Client: The target is a DUF2017 family protein from Microbacteriaceae, possibly just one domain of it: MMLWHWDGHAFAAEFSDIERAILAELAGQLARLVEDRDRRDPAVARLLPDAYRDDEGSASEFRRLTQGELAENKIAAARGLAVRMQDERVRLDETEAWNWLRALTDLRLVLASRLGLDEGGGPQATSNGSAPARPVEATMDAAEYDAGAEGDEERQFLRNAFEWLAYVQESLIAAMDRRG

The starting nanobody, numbered sequentially along its chain, is: QVQLVESGGGLVQAGDSLRLSCAASGRTFSDYAMGWFRQALGKEREFVAVINWDGLATYYTDSVKGRFTISRDNAKNTVYLQMNSLKPEDTAVYYCARGRPGGYVLQFRERYVDYWGQGTQVTVSS

Structure prediction before any mutation:
Amino acid sequence: MMLWHWDGHAFAAEFSDIERAILAELAGQLARLVEDRDRRDPAVARLLPDAYRDDEGSASEFRRLTQGELAENKIAAARGLAVRMQDERVRLDETEAWNWLRALTDLRLVLASRLGLDEGGGPQATSNGSAPARPVEATMDAAEYDAGAEGDEERQFLRNAFEWLAYVQESLIAAMDRRG
Amino acid sequence: QVQLVESGGGLVQAGDSLRLSCAASGRTFSDYAMGWFRQALGKEREFVAVINWDGLATYYTDSVKGRFTISRDNAKNTVYLQMNSLKPEDTAVYYCARGRPGGYVLQFRERYVDYWGQGTQVTVSS
Repeated sequence: MMLWHWDGHAFAAEFSDIERAILAELAGQLARLVEDRDRRDPAVARLLPDAYRDDEGSASEFRRLTQGELAENKIAAARGLAVRMQDERVRLDETEAWNWLRALTDLRLVLASRLGLDEGGGPQATSNGSAPARPVEATMDAAEYDAGAEGDEERQFLRNAFEWLAYVQESLIAAMDRRG
Repeated sequence: QVQLVESGGGLVQAGDSLRLSCAASGRTFSDYAMGWFRQALGKEREFVAVINWDGLATYYTDSVKGRFTISRDNAKNTVYLQMNSLKPEDTAVYYCARGRPGGYVLQFRERYVDYWGQGTQVTVSS
């Protein structure tokens, strides 16, 4: 069964304890990252492009206000997603579903930055189209992280999350398309 | 230096509840994942629960899911473990632990803990 389905009134999914922990933590980190806006973090440039930062005056003030609104929207979407992970069952209306798609895209941009992947958001050299449909539980078991070097375990965890988030997003898109 | 001080342990009967507290010193408490491990007599220390820096991501070992709840109060630099429906199998010394900077809750393992408390004894009788 696909992760997301239309139940007649909402887009519904169930997440395991592991999946909820991953989503809540990544969404919380995204919200903090956007709130802090530390220019030294390369993920910030991907989330909040600063195309006009060299200008001064009234045009510069308008760009600052617009970027601030974009940041607030991203923070709200990320925190909304994190709060939904407090419950095993998630039900989204269409507006919430679109906010989830935007947040999932932002989460993947952050992970791509951490992994050193192309700005296209796909895995280098291994992207062949659709994301794998495998559930995260099969690939991110806590026991898998007992055996490796610390850096390798963290990188593998981030790669598994990156691929799983594509599955979550693709499943939601498919449910929205099937509804009509 | 960071110090972690546990309290709230004791002797209780099966089915009872206890609440453990861990007070942390230091100025950056809100930057770290915090958690609990336990060690029964003659056994290796095992993971119990972890909570991330903002409190929204939690994870529990299977044997305590639904009975134990981890929480934190960043204003008080304190992490809590509410233990309900206690069983004799929960008898152990409970240790507060602080993770490394930037760590993830699913990677909260003994070898990646930066600081340990002294432990507090919880004994659950039949």

Consultant: All structures and binding outcomes here are computational predictions, and none is measured in an assay.

Client: Is Q107L, in the binder's CDR3, expected to enhance or reduce affinity?

Consultant: It is expected to enhance it greatly. Glutamine only grazes the target's Y145, E153 and F157, whereas leucine settles against E153, E154 and F157. A nonpolar side chain probably suits the phenyl ring and the carbon stems of those glutamates. Nearby, the binder's Y104, R109 and Y112 also gain contacts. This candidate becomes the parent sequence.

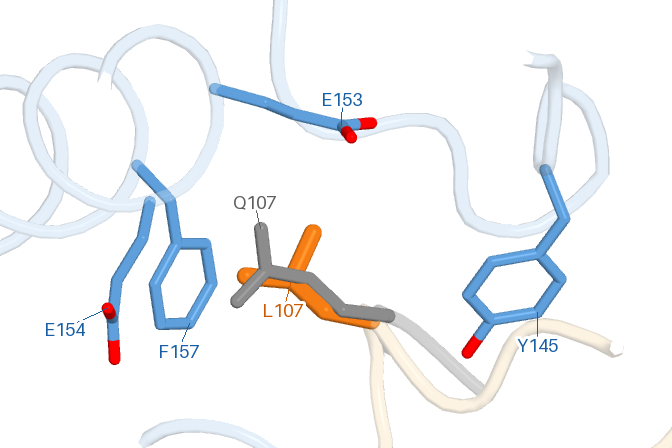
Q107L beside target Y145, E153, E154 and F157, with the old side chain gray, the new one orange and target residues blue. Throughout, dashed lines are the polar contacts of just the one model drawn; a bond that most other predictions lack is treated as absent in the text.

Client: What is the expected binding outcome of W53F, in CDR2?

Consultant: Probably improved binding. Tryptophan lies against the target's G28 and R32; phenylalanine keeps both and adds Q29, while the binder's N52 comes up against target E25. The smaller ring may sit more snugly over the helix at the glycine. The extra contacts just gained by Y104, R109 and Y112 disappear, but the parent sequence now carries Q107L/W53F.

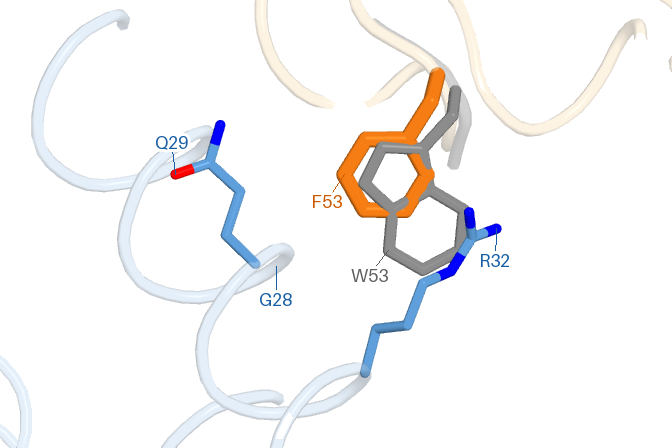
W53F with target G28, Q29 and R32.

Client: Up, down or flat: how does A57Y affect predicted binding?

Consultant: Sharply down. This CDR2 alanine nestles against the target's A21, A24 and E25, and with tyrosine the model cannot place the binder reliably. The likely reason is that so close an approach to the helix leaves no room for a ring. Alanine stays.

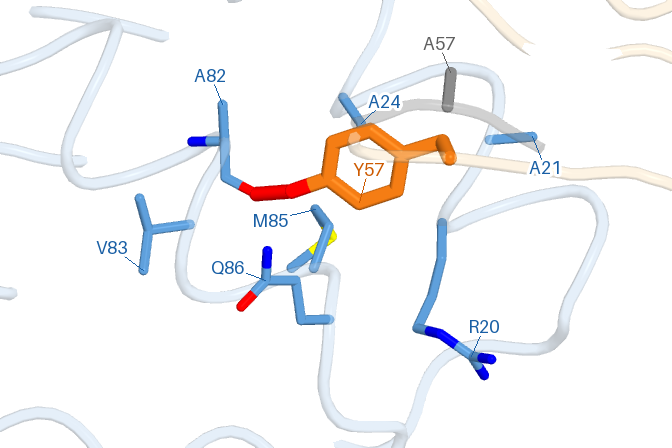
A57Y with nearby target residues, including A21, A24, A82 and Q86.

Client: Should R111K, in CDR3, raise or lower affinity?

Consultant: Neither, by the prediction. Arginine forms a salt bridge with the target's E153, while lysine only brushes E153 and Y145. That bridge seems dispensable, perhaps because lysine retains a positive charge near this acidic patch. The parent sequence keeps arginine.

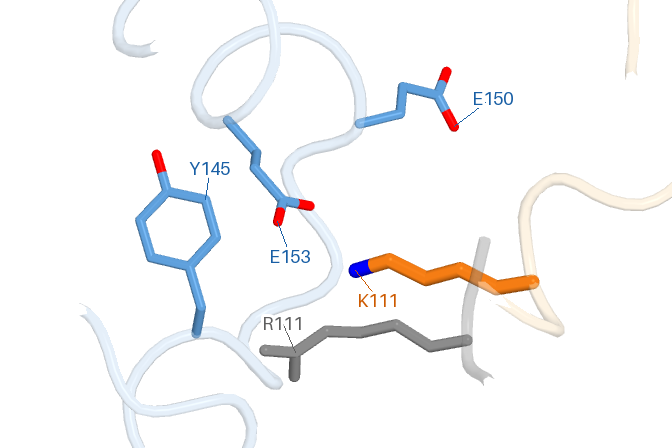
R111K with target Y145, E150 and E153.

Client: What binding outcome is expected for Y59E, in CDR2?

Consultant: Probably much weaker binding. Tyrosine covers the target's I18, but glutamate makes only glancing contact with D17, I18 and A21. The binder's framework K65 also loses its salt bridge to target D17, and binder A57 slips off target A24. Replacing a ring with a negative charge plausibly uncovers the isoleucine and repels the aspartate. The substitution is dropped.

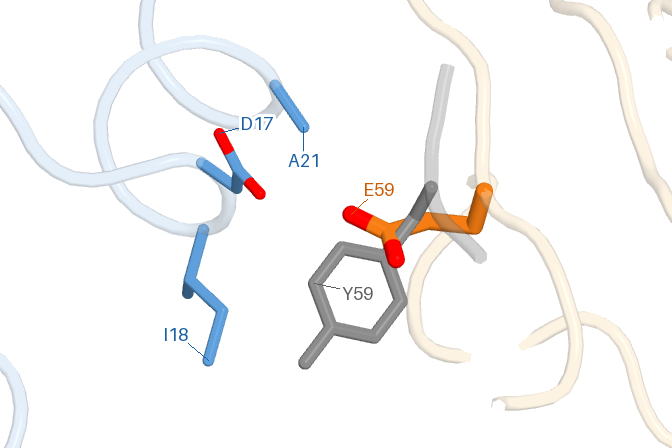
Y59E with target D17, I18 and A21.

Client: Does predicted binding go up, down or stay flat with L56I?

Consultant: Down. This CDR2 leucine rests against the target's A82 and Q86, and its backbone hydrogen-bonds to Q86. Isoleucine retains only A82, and the neighbouring binder A57 loses touch with target A21. Both side chains are equally large, so branching next to the backbone is the likely difficulty. Leucine remains.

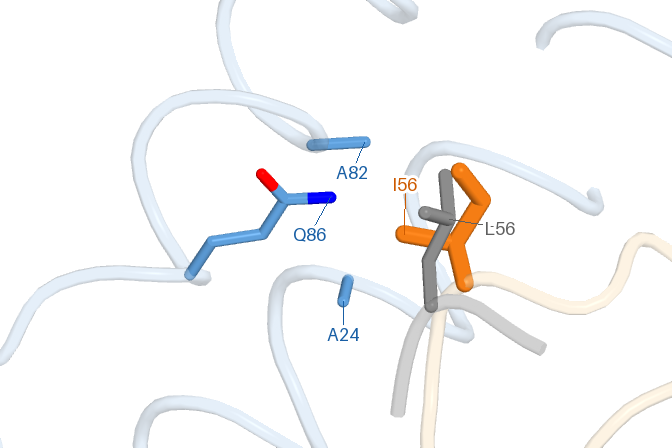
L56I with target A24, A82 and Q86.

Client: Is Y59F expected to strengthen or weaken binding?

Consultant: It is expected to do neither. Phenylalanine lies on the target's I18 just as tyrosine does. Taken with the glutamate result, this suggests that the ring does the work and the hydroxyl is optional. With nothing gained, the parent sequence is unchanged.

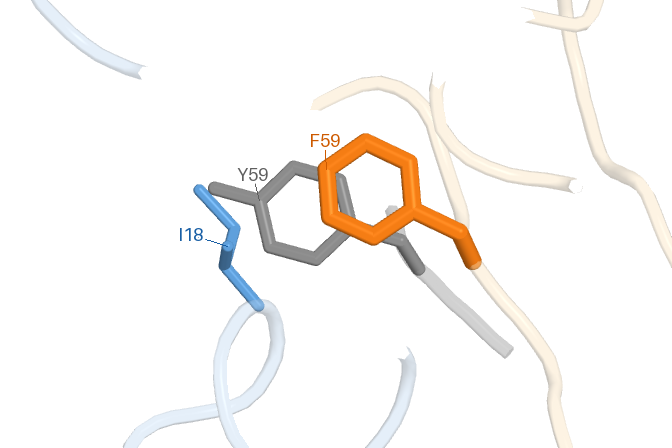
Y59F with target I18.

Client: What is the likely outcome of V105H, in CDR3?

Consultant: A large predicted loss of binding. Valine sits against the target's E25 and hydrogen-bonds to it through the backbone. Histidine merely skims E25 and Y145, and the binder shifts position. Its N52 and Y104 leave E25, and its L106 trades target I22 for A21 and E25. The bulkier, polar ring apparently cannot fit while that backbone bond holds, so valine is kept.

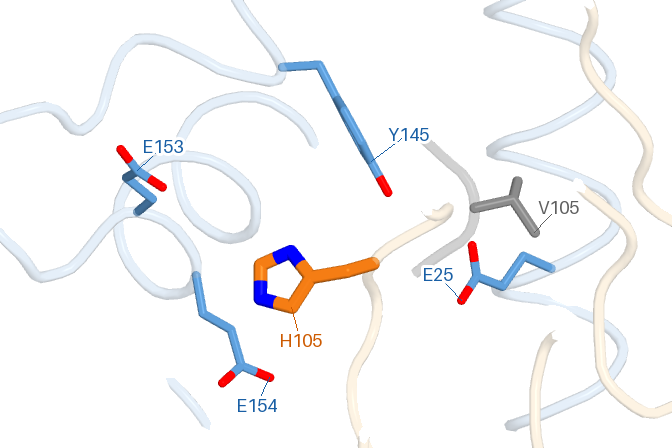
V105H, with the old binder laid onto the new pose, near target E25, Y145, E153 and E154.

Client: Up, down or flat for predicted binding with V105I?

Consultant: Flat. Isoleucine preserves both the side-chain contact and the backbone hydrogen bond with the target's E25, and the binder's Y104 additionally reaches target L26. The site seems to accept an extra carbon on a valine-like shape without rewarding it. The parent sequence stands.

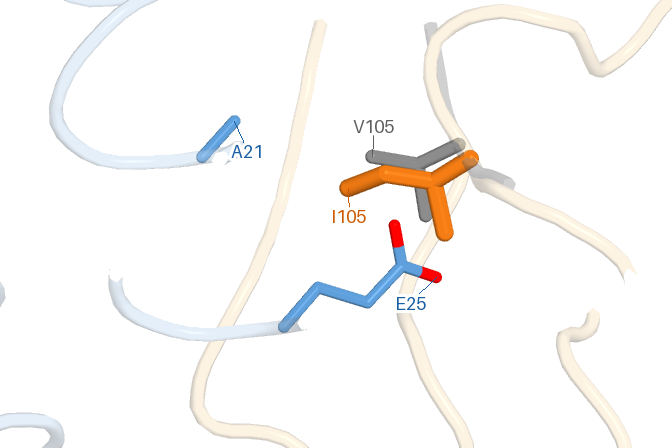
V105I with target A21 and E25.

Client: Would D31E, in CDR1, be expected to enhance or reduce affinity?

Consultant: Little change is expected. Aspartate makes a salt bridge with the target's R32, whereas the longer glutamate hardly meets it. The exact pairing therefore seems to matter little, although this candidate keeps the negative charge and says nothing about removing it. Aspartate stays.

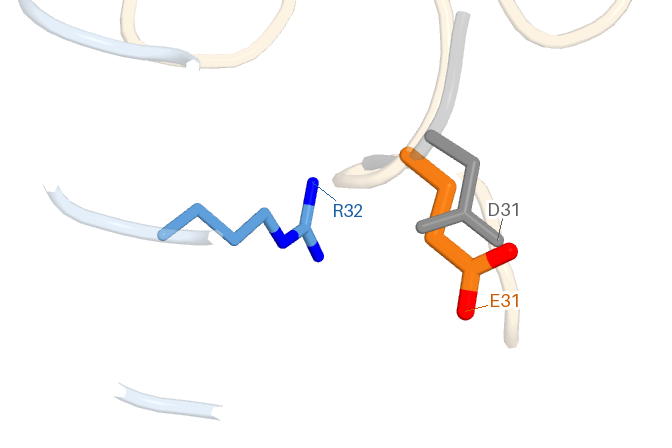
D31E with target R32.

Client: What outcome is expected from L107Y?

Consultant: Probably diminished binding. Tyrosine still meets the target's E153 and F157 but gives up leucine's contact with E154, and the adjacent binder L106 loses its own contact with F157. A rigid ring may fit this spot less well and displace its neighbour. The parent sequence retains leucine.

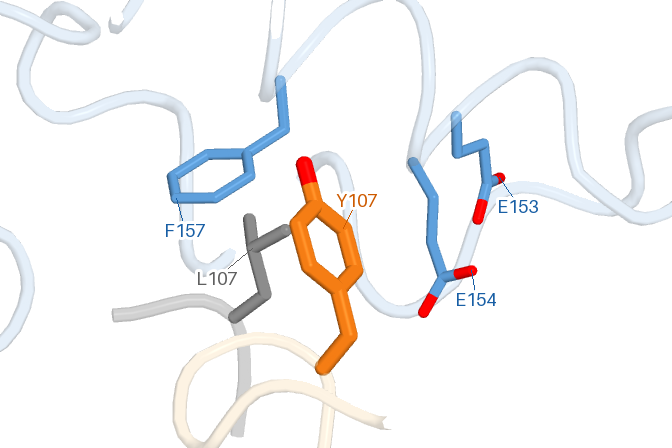
L107Y with target E153, E154 and F157.

Client: Is predicted binding up, down or flat with L56F?

Consultant: Flat. Phenylalanine keeps leucine's contacts with the target's A82 and Q86, including the backbone hydrogen bond, and also reaches V83. Like leucine, and unlike isoleucine, it is unbranched at the first side-chain carbon, which may be what preserves that bond. The added contact brings no clear benefit, so it is not adopted.

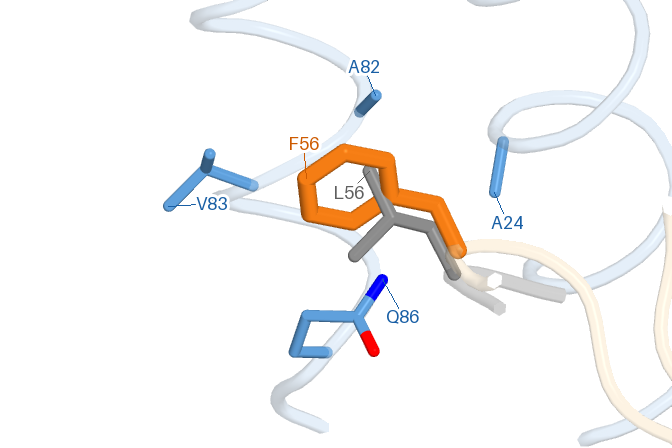
L56F with target A24, A82, V83 and Q86.

Client: Is Y104H, in CDR3, expected to help or hurt affinity?

Consultant: It is expected to hurt it severely. Tyrosine spans two helical stretches of the target, touching E25 on one and E154, F157 and L158 on the other. With histidine, no dependable binding arrangement emerges. A smaller, more polar ring probably cannot fill this partly hydrophobic site. Tyrosine is retained.

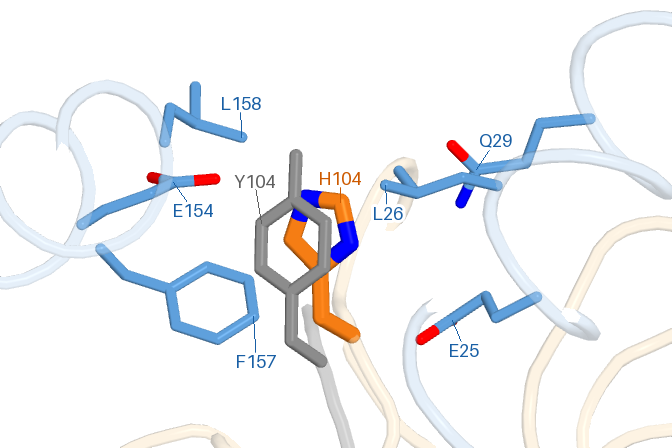
Y104H with target E25, L26, Q29, E154, F157 and L158.

Client: What is the expected effect of L107M?

Consultant: Probably unchanged binding. Methionine touches the same target residues as leucine: E153, E154 and F157. Since glutamine and tyrosine both fare worse, the preference here appears to be for a medium-sized, nonpolar chain. The parent sequence stays as it is.

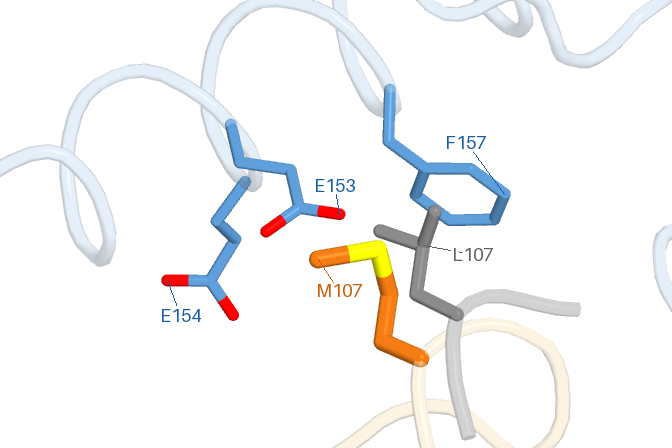
L107M with target E153, E154 and F157.

Client: Up, down or flat: what does the model give for R100Y, in CDR3?

Consultant: Steeply down. Arginine forms a salt bridge with the target's E150, and with tyrosine the binder's placement becomes uncertain. Losing a positive charge opposite an acidic stretch is a plausible cause, though the ring could also disturb the loop. Arginine remains.

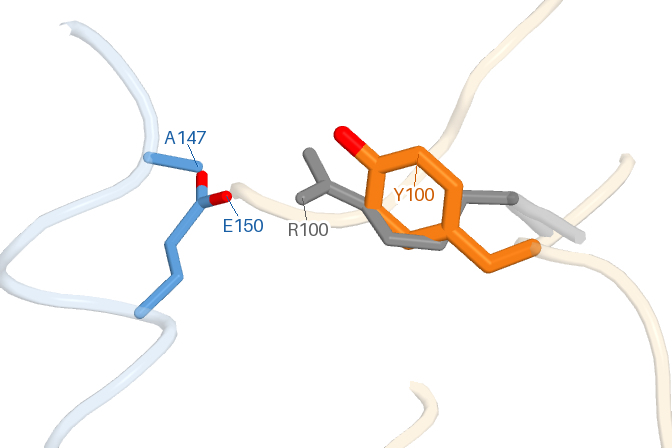
R100Y, with the variant laid onto the earlier design's pose, near target A147 and E150.

Client: Should D54A, in CDR2, enhance or reduce affinity?

Consultant: It is predicted to reduce it greatly. Aspartate only grazes the target's G28, and alanine has no consistent target contact, so direct contacts do not explain the size of the loss. However, the backbone hydrogen bond from binder L56 to target Q86 disappears, hinting that the aspartate holds CDR2 in shape. The substitution is left out.

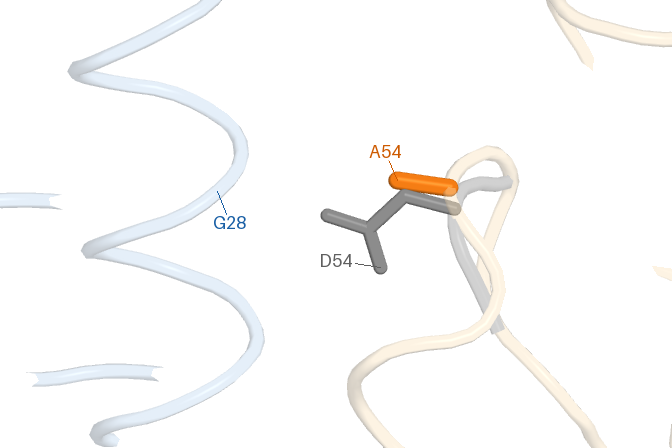
D54A with target G28.

Client: What binding outcome is expected for N52H, in CDR2?

Consultant: Probably weaker binding. Asparagine rests against the target's E25; histidine keeps that contact, adds a hydrogen bond to E25 and reaches Q29. The binder's L107 also gains target Y145, and its R109 bonds to the backbone of target A142. These gains leave the decline unexplained, and show that a busier interface need not be a better one. Asparagine stays.

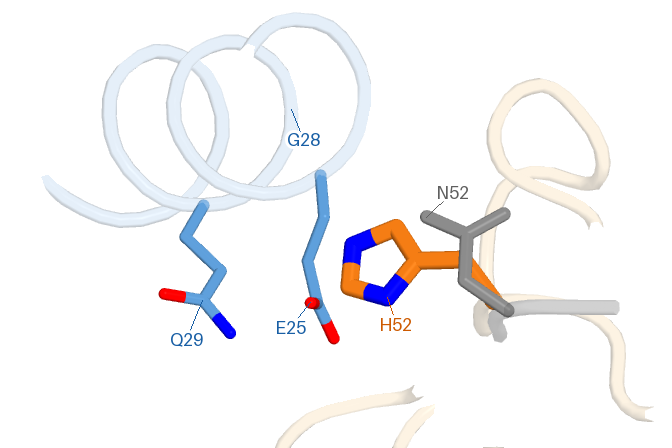
N52H with target E25, G28 and Q29.

Client: Which design comes out best overall?

Consultant: The Q107L/W53F candidate, which has a confidently modelled interface and is predicted to bind far better than the starting nanobody. Its sequence is: QVQLVESGGGLVQAGDSLRLSCAASGRTFSDYAMGWFRQALGKEREFVAVINFDGLATYYTDSVKGRFTISRDNAKNTVYLQMNSLKPEDTAVYYCARGRPGGYVLLFRERYVDYWGQGTQVTVSS

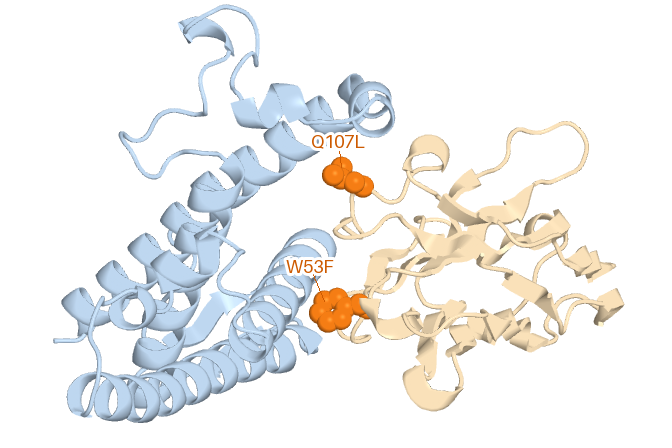
The whole final complex, with the target pale blue, the binder pale orange and the side chains that differ from the start as orange spheres.

Client: What does this target want from a binder?

Consultant: The predictions favor nonpolar coverage of its helices, with positive charge near its acidic patch. In the binder's CDR3, that means leucine or methionine at 107 against target E153, E154 and F157, tyrosine at 104 reaching F157 and L158, and arginine at 100 paired with E150. Valine or isoleucine at 105 preserves the backbone bond to target E25. Binder L106, R109 and Y112 also make contact, but their importance is untested.

In CDR2, the predictions favor phenylalanine at 53 over target G28 and Q29, leucine or phenylalanine at 56 beside Q86, a small alanine at 57, and tyrosine or phenylalanine at 59 over I18. The binder's N52 and D54 are best kept, while its positions 31 and 111 tolerate the like-charged swaps tried.

The binder changes they disfavor are tyrosine at 57, 100 or 107, histidine at 52, 104 or 105, isoleucine at 56, a negative charge at 59, and trimming D54 to alanine, however little it seems to touch the target.